The binder covered a mostly helical surface of a DksA/TraR C4-type zinc finger protein from a marine metagenome, where nonpolar side chains lay among lysines, arginines and glutamates.

The target sequence was: MNETKLASFRAKLEEIRFSIVGEVQEKYKSKKDNLNEPVADIAEDAVQSYDRQLMMGLGEQELRKLRLVEEAITKVDDGQYGVCLECERLIPEERLTVIPFASHCVDCLESIEKKNTGV

The starting minibinder, 90 residues long, was: PSLREKAIEAIKKGDVEEVRELLREMSGDDLADFIEEFVETNGLFDELLKELKMPSKEEFQFFLSNIRNGVNRDENIDVLAEALVKAVQQ

In silico complex, binder last:
């Protein structure tokens, strides 16, 4: 995958990440006015505010999605993006377009899901 | 006819360009709701996942969330229009 495409997928991953974090920040800010938790979480320590917002507002699926997204960003930066974790073949760009944080190709994901469900 | 009814008709006709234009007129929330309701009503869930190269229901829910939030909207609509038409043809 060339550098231009990698940068494009990285930007998509960051957009998804921001959509998850932004939604939590809006819910947290609305609730925080009632909890007297001041701006310090939001304005002055981005890492600490980020971790608190994750703890306060993410359901299990959203947290899993965020984790997958952050792992995919790391893979872009490490030069491992788009490689199936199981078979090491390239994940089709069509699949990455709709799920930029995919870690497995279709065949491997189906096999893993079948193993986990016993079907 | 409503925007939703027009989109259903365009999908069944196989007119990918018309589907794309109609989906582009929907909000992110309306589009996500439309997709979910259309595949449930027509029993096309597995067919759509196959066309999207999305083998898990969890990934489909992540995709719908991205649709609601307008993430990568133009590309996702392009892929979705083709996938919906192909899913119906199966």
């Amino acid at each position: 995958m060339n550098e231009t495409k990698l940068a494009s997928f990285r930007a998509k991953l960051e957009e998804i990440r921001f959509s998850i974090v932004g939604e939590v920040q809006e819910k947290y800010k609305s609730k925080k006015d009632n909890l007297n938790e001041p701006v310090a979480d939001i304005a002055e320590d981005a890492v600490q505010s980020y971790d608190r917002q994750l703890m306060m507002g993410l359901g299990e699926q959203e947290l899993r999605k965020l984790r997958l997204v952050e792992e995919a960003i790391t893979k872009v930066d490490d030069g491992q993006y788009g490689v199936c974790l199981e078979c090491e073949r390239l994940i089709p760009e069509e699949r990455l377009t709709v799920i930029p944080f995919a870690s497995h190709c279709v065949d491997c994901l189906e096999s893993i899901e079948k193993k986990n469900t016993g079907v | 006819p409503s925007l939703r009814e027009k989109a259903i008709e365009a999908i069944k006709k196989g007119d990918v360009e018309e589907v794309r234009e109609l989906l582009r007129e929907m909000s992110g929330d309306d589009l996500a709701d439309f997709i979910e309701e259309f595949v449930e009503t027509n029993g096309l869930f597995d067919e759509l996942l196959k066309e999207l190269k999305m083998p898990s229901k969890e990934e489909f829910q992540f995709f719908l969330s991205n649709i609601r939030n307008g993430v990568n909207r133009d590309e996702n609509i392009d892929v979705l229009a083709e996938a919906l038409v192909k899913a119906v043809q199966q």

All structures and effects described here were computed, and none was measured by experiment. Every substitution was made in the binder, and the starting design served as the first lead.

## Trial 1: Glu59 to Lys

Glu59, in binder helix 5, formed a salt bridge with target Arg95 and lay against Ile99. Changing it to Lys was predicted to diminish binding greatly. No reliable binding arrangement emerged, plausibly because a positive charge now faced the arginine.

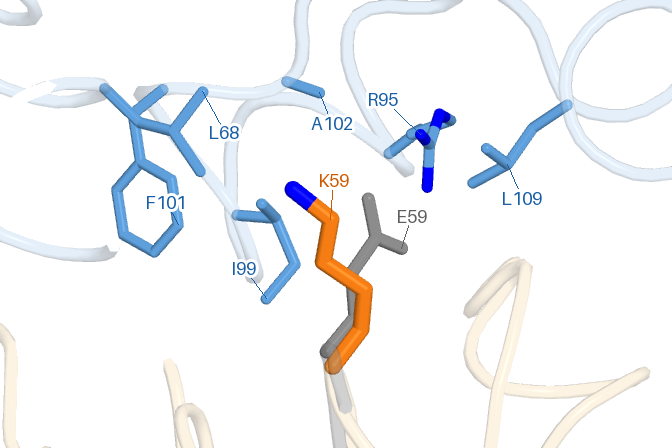
Glu59 to Lys is overlaid on the earlier pose near target Arg95 and Ile99, with the old side chain gray, the new one orange and target residues blue. Only one of the repeated predictions is pictured each time, with dashes for its possible hydrogen bonds; the text goes by what most predictions agree on, which may be fewer bonds.

## Trial 2: Pro55 to Leu, Glu58 to Asp

The binder's loop residue Pro55 rested on target Val106, Leu109 and Glu110, while Glu58 in helix 5 paired with target Arg64. With Leu and Asp in their places, the modelled interface deteriorated severely. Leu55 moved to target Val98 and Ile99, and Asp58 approached the like-charged target Glu113. Losing the rigid proline may have rearranged the loop, although both substitutions could have contributed.

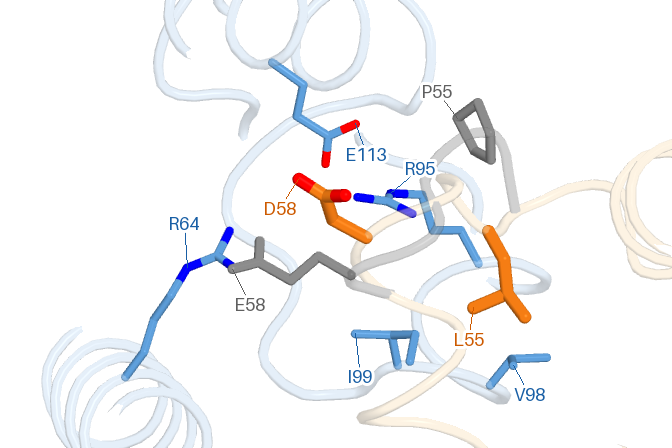
Pro55 to Leu and Glu58 to Asp appear near target Arg64, Val98, Ile99 and Glu113, with the old binder overlaid on the new pose.

## Trial 3: Glu58 to Asp

Glu58, which both leaned on target Arg64 and formed a salt bridge with it, was changed to Asp alone. The predicted effect was negative. The bridge survived but the packing did not, suggesting that side-chain length mattered here.

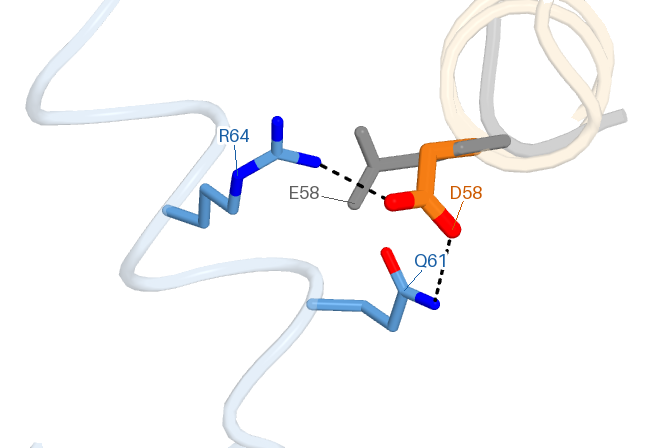
Glu58 to Asp is shown beside target Gln61 and Arg64.

## Trial 4: Pro55 to Ile, Glu59 to Ser

Ile replaced the proline resting on target Val106, Leu109 and Glu110, and Ser replaced the glutamate paired with target Arg95. Together they were predicted to diminish binding sharply. The binder could not be placed reliably, perhaps because loop shape and charge pairing were disturbed at once.

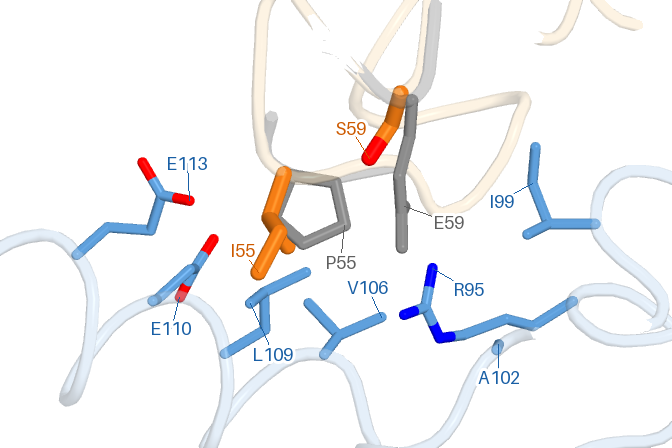
Pro55 to Ile and Glu59 to Ser are overlaid on the earlier pose near target Arg95, Val106 and Leu109.

## Trial 5: Phe62 to Met, Asn69 to Leu

In binder helix 5, Phe62 nestled among target Gln61, Lys65 and Phe101, and Asn69 touched target Ser19. Substituting Met and Leu left the modelled interface about the same, and neither was kept. Met62 preserved the ring's contacts and also reached target Arg64 and Leu68, while Leu69 only grazed the surface. A flexible nonpolar chain apparently could stand in for the ring.

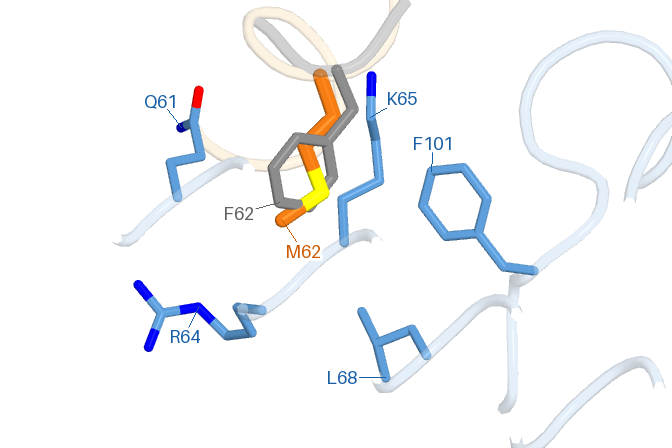
Phe62 to Met is shown among target Gln61, Arg64, Lys65, Leu68 and Phe101.

## Trial 6: Phe62 to Ala

The same phenylalanine, between target Gln61, Lys65 and Phe101, next became Ala. The predicted effect was strongly negative. No dependable complex was obtained, probably because a methyl group could not fill the space left by the ring.

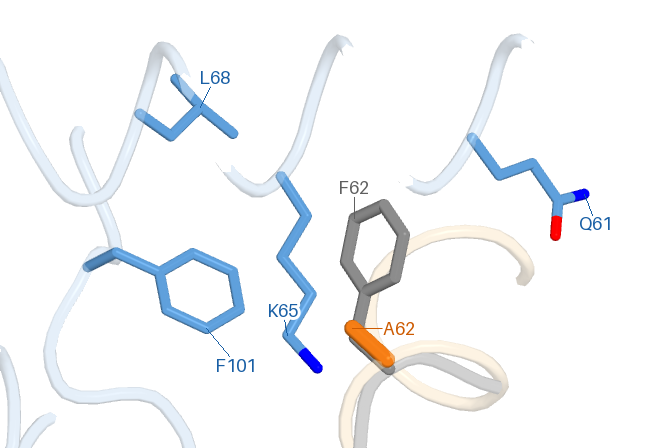
Phe62 to Ala is shown with target Gln61, Lys65, Leu68 and Phe101.

## Trial 7: Phe62 to Tyr, Val79 to Thr

Phe62, beside target Phe101, became Tyr, and Val79, which met target Val98 from helix 6, became Thr. The modelled interface deteriorated. Both positions kept their partners, so the contacts did not explain the loss. Either new hydroxyl may have been costly to bury against nonpolar groups.

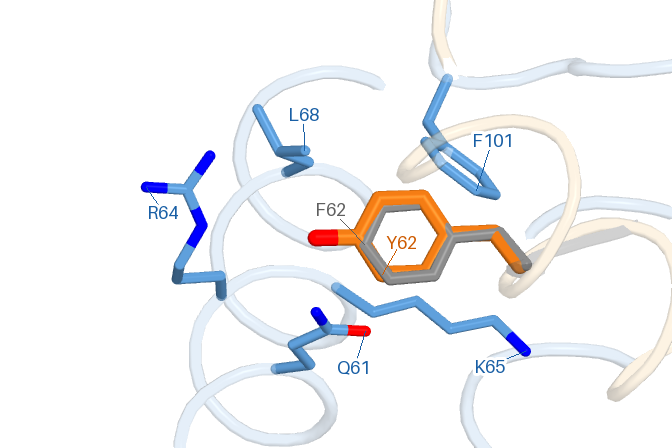
Phe62 to Tyr appears near target Gln61, Lys65 and Phe101.

## Trial 8: Asn66 to Asp

Asn66 in helix 5 touched target Ile16 and hydrogen-bonded to target Lys65. Its replacement by Asp was predicted to boost binding, and this variant became the current lead. Asp66 formed a salt bridge with Lys65, which also traded a hydrogen bond to binder Ser65 for one to the backbone of binder Phe62. Adding a complementary charge with little change in shape probably accounted for the gain.

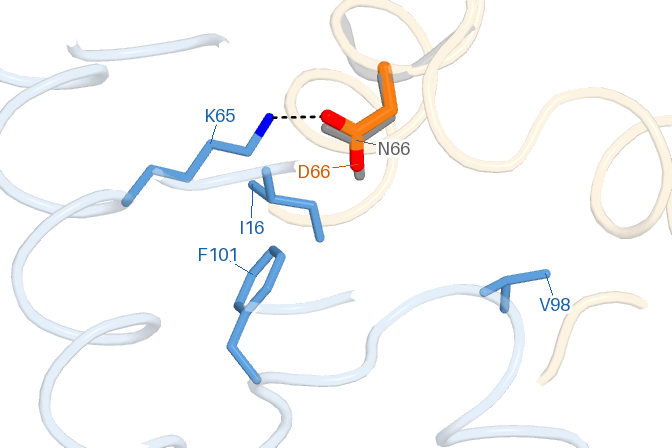
Asn66 to Asp is shown with target Ile16, Lys65, Val98 and Phe101.

## Trial 9: Leu52 to Arg, Glu58 to Lys

Leu52 in helix 4 only brushed target Val98, whereas Glu58 paired with target Arg64. Introducing Arg and Lys had a large negative predicted effect relative to the current lead. Arg52 reached target Val106 and formed a salt bridge with Asp107, but Lys58 faced the positive Arg64. Binder Met54 and Pro55 also lost some packing, so the new bridge may have come at the loop's expense.

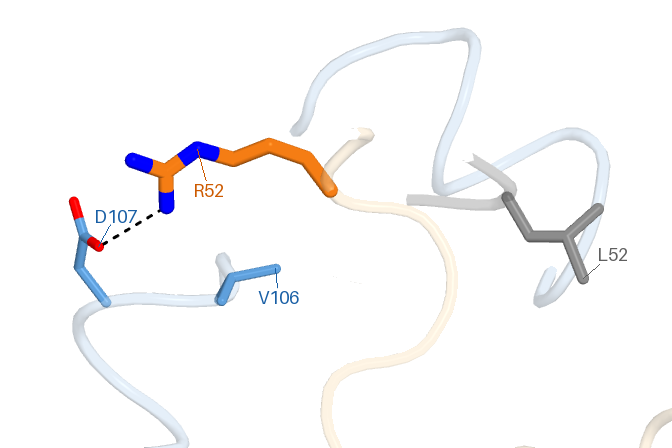
Leu52 to Arg appears near target Val106 and Asp107, with the old binder overlaid on the new pose.

## Trial 10: Glu59 to Gln

Glu59, the partner of target Arg95 and Ile99, became the similarly sized but neutral Gln. This was predicted to diminish binding. Gln59 hydrogen-bonded to Arg95 and lay against target Ile99 and Leu109, which suggested that these contacts could not make up for the missing charge.

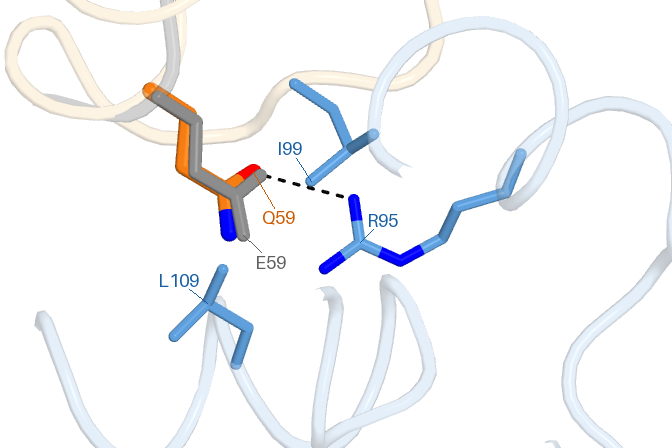
Glu59 to Gln is shown beside target Arg95, Ile99 and Leu109.

## Trial 11: Phe62 to Ser, Phe63 to Met

Phe62 contacted target Gln61, Lys65 and Phe101, and its helix neighbor Phe63 covered target Val98. When they became Ser and Met, the modelled interface deteriorated greatly. Ser62 hydrogen-bonded to Lys65 but lost the other partners, and Met63 made no lasting contact. The loss of nonpolar packing was the likely cause.

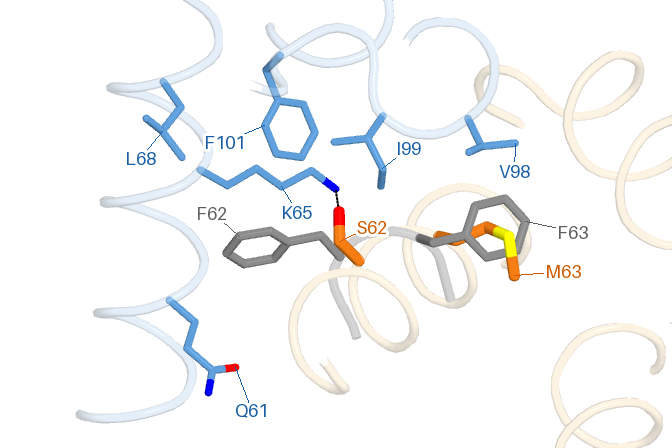
Phe62 to Ser and Phe63 to Met appear with target Gln61, Lys65, Val98 and Phe101.

## Trial 12: Met54 to Val, Phe63 to Met

The binder's loop residue Met54 lay across target Val98 and Ile99, sharing Val98 with Phe63. For the change to Val54 and Met63, the predicted effect was negative. The contact partners were unchanged and offered no explanation, though either smaller side chain may have fitted less snugly.

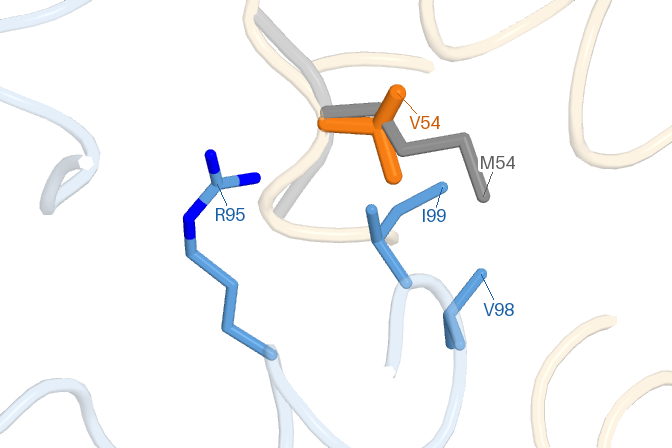
Met54 to Val is shown near target Arg95, Val98 and Ile99.

## Trial 13: Glu58 to Lys, Gln61 to Asn

Glu58, paired with target Arg64, became Lys, while binder Gln61, which skimmed the target's own Gln61, became Asn. Predicted binding was essentially unchanged, and the current lead was retained. Lys58 sat near the like-charged Arg64, and Asn61 had no persistent partner. The salt bridge therefore seemed dispensable, unless Asn61 somehow compensated, and charge reversal alone was unlikely to explain trial 9.

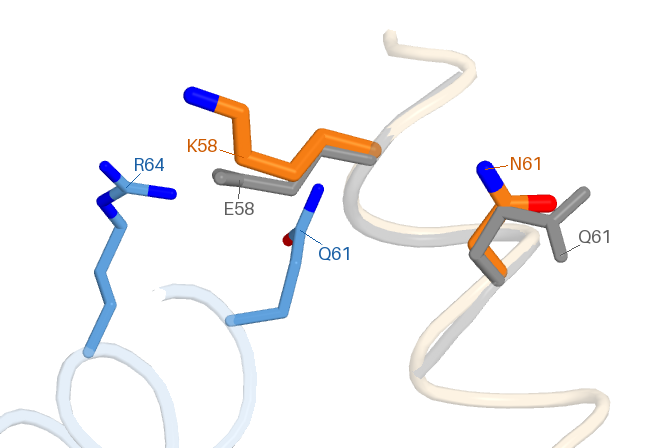
Glu58 to Lys and Gln61 to Asn appear beside target Gln61 and Arg64.

## Trial 14: Phe45 to Leu, Phe62 to Met

Phe45 in helix 4, which had no sustained target contact, became Leu, and Phe62, against target Gln61, Lys65 and Phe101, became Met. The modelled interface improved, and both substitutions joined Asp66 in the current lead. Neither position changed partners, leaving the cause uncertain. Met62 may have fitted more comfortably, or Leu45 may have adjusted the binder's internal packing.

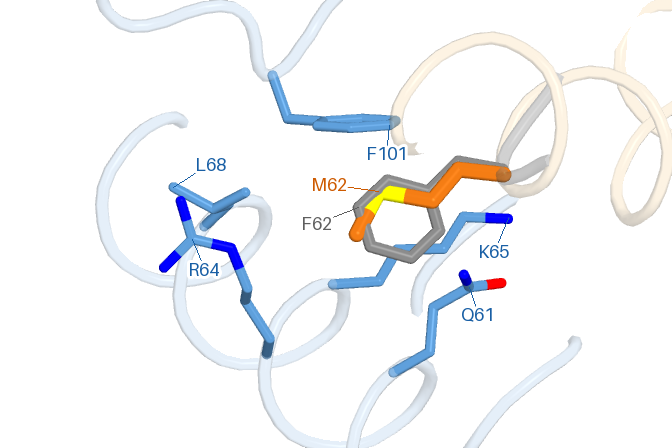
Phe62 to Met is shown amid target Gln61, Arg64, Lys65, Leu68 and Phe101.

## Trial 15: Ser65 to Asn

Ser65 in binder helix 5 made only glancing contact with target Lys65. Changing it to Asn had a neutral predicted effect, so it was not carried forward. Asn65 hydrogen-bonded to target Glu23, a bond that may merely have replaced bonds to water.

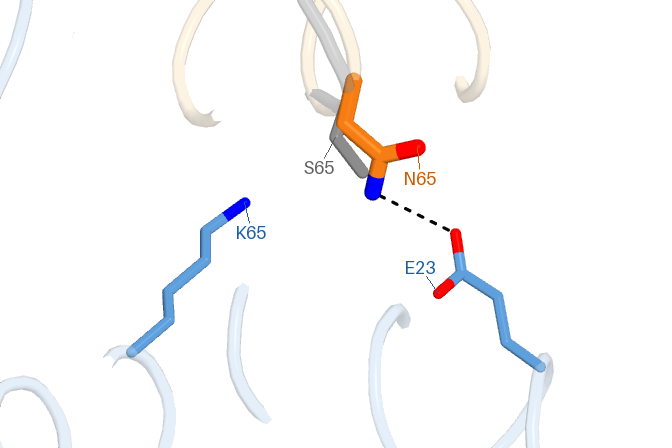
Ser65 to Asn appears with target Glu23 and Lys65.

## Trial 16: Thr41 to Met

Thr41 in helix 3 had no regular partner on the target. With Met there, the modelled interface held steady, and the current lead stayed in place. Binder Glu58 gained a contact with target Gln61, but Met41 itself remained off the interface, which probably explained its small influence.

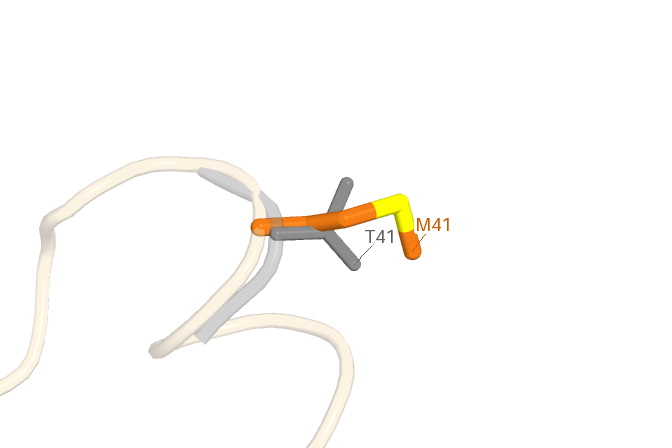
Thr41 to Met is shown with no target residue close enough to draw.

## The resulting design and the target's preferences

The best design came from trial 14 and carried Phe45 to Leu, Phe62 to Met and Asn66 to Asp. Together these were predicted to boost binding greatly over the start, and the interface was modelled with confidence.

Its sequence was: PSLREKAIEAIKKGDVEEVRELLREMSGDDLADFIEEFVETNGLLDELLKELKMPSKEEFQMFLSDIRNGVNRDENIDVLAEALVKAVQQ

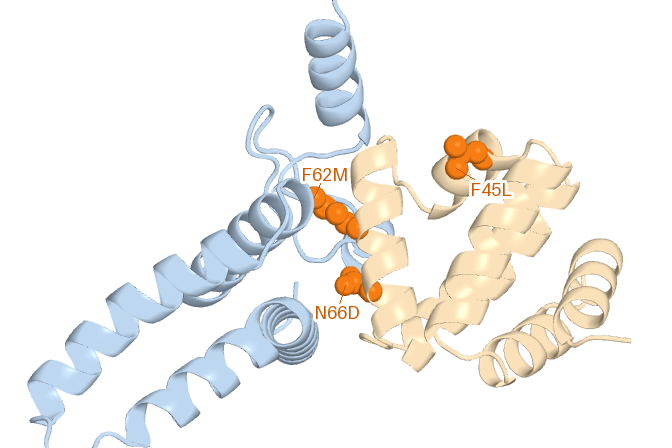
The final complex is shown with the target pale blue, the binder pale orange and the substituted side chains Leu45, Met62 and Asp66 as orange spheres.

The predictions favored a binder that combined nonpolar packing with two acidic side chains, Glu59 facing target Arg95 and Asp66 facing target Lys65. Position 62 needed a large nonpolar residue, Met or Phe, against target Phe101. Met54 and Phe63 over target Val98, and Pro55 on target Val106 and Leu109, seemed best retained, although they were only changed in paired substitutions. At position 58, length appeared to matter more than charge.

The predictions argued against neutralizing or reversing the charge at position 59, shortening Glu58, or placing a small residue at position 62. More tentatively, they disfavored disturbing the loop around Pro55 and bringing hydroxyl groups against the target's nonpolar patch.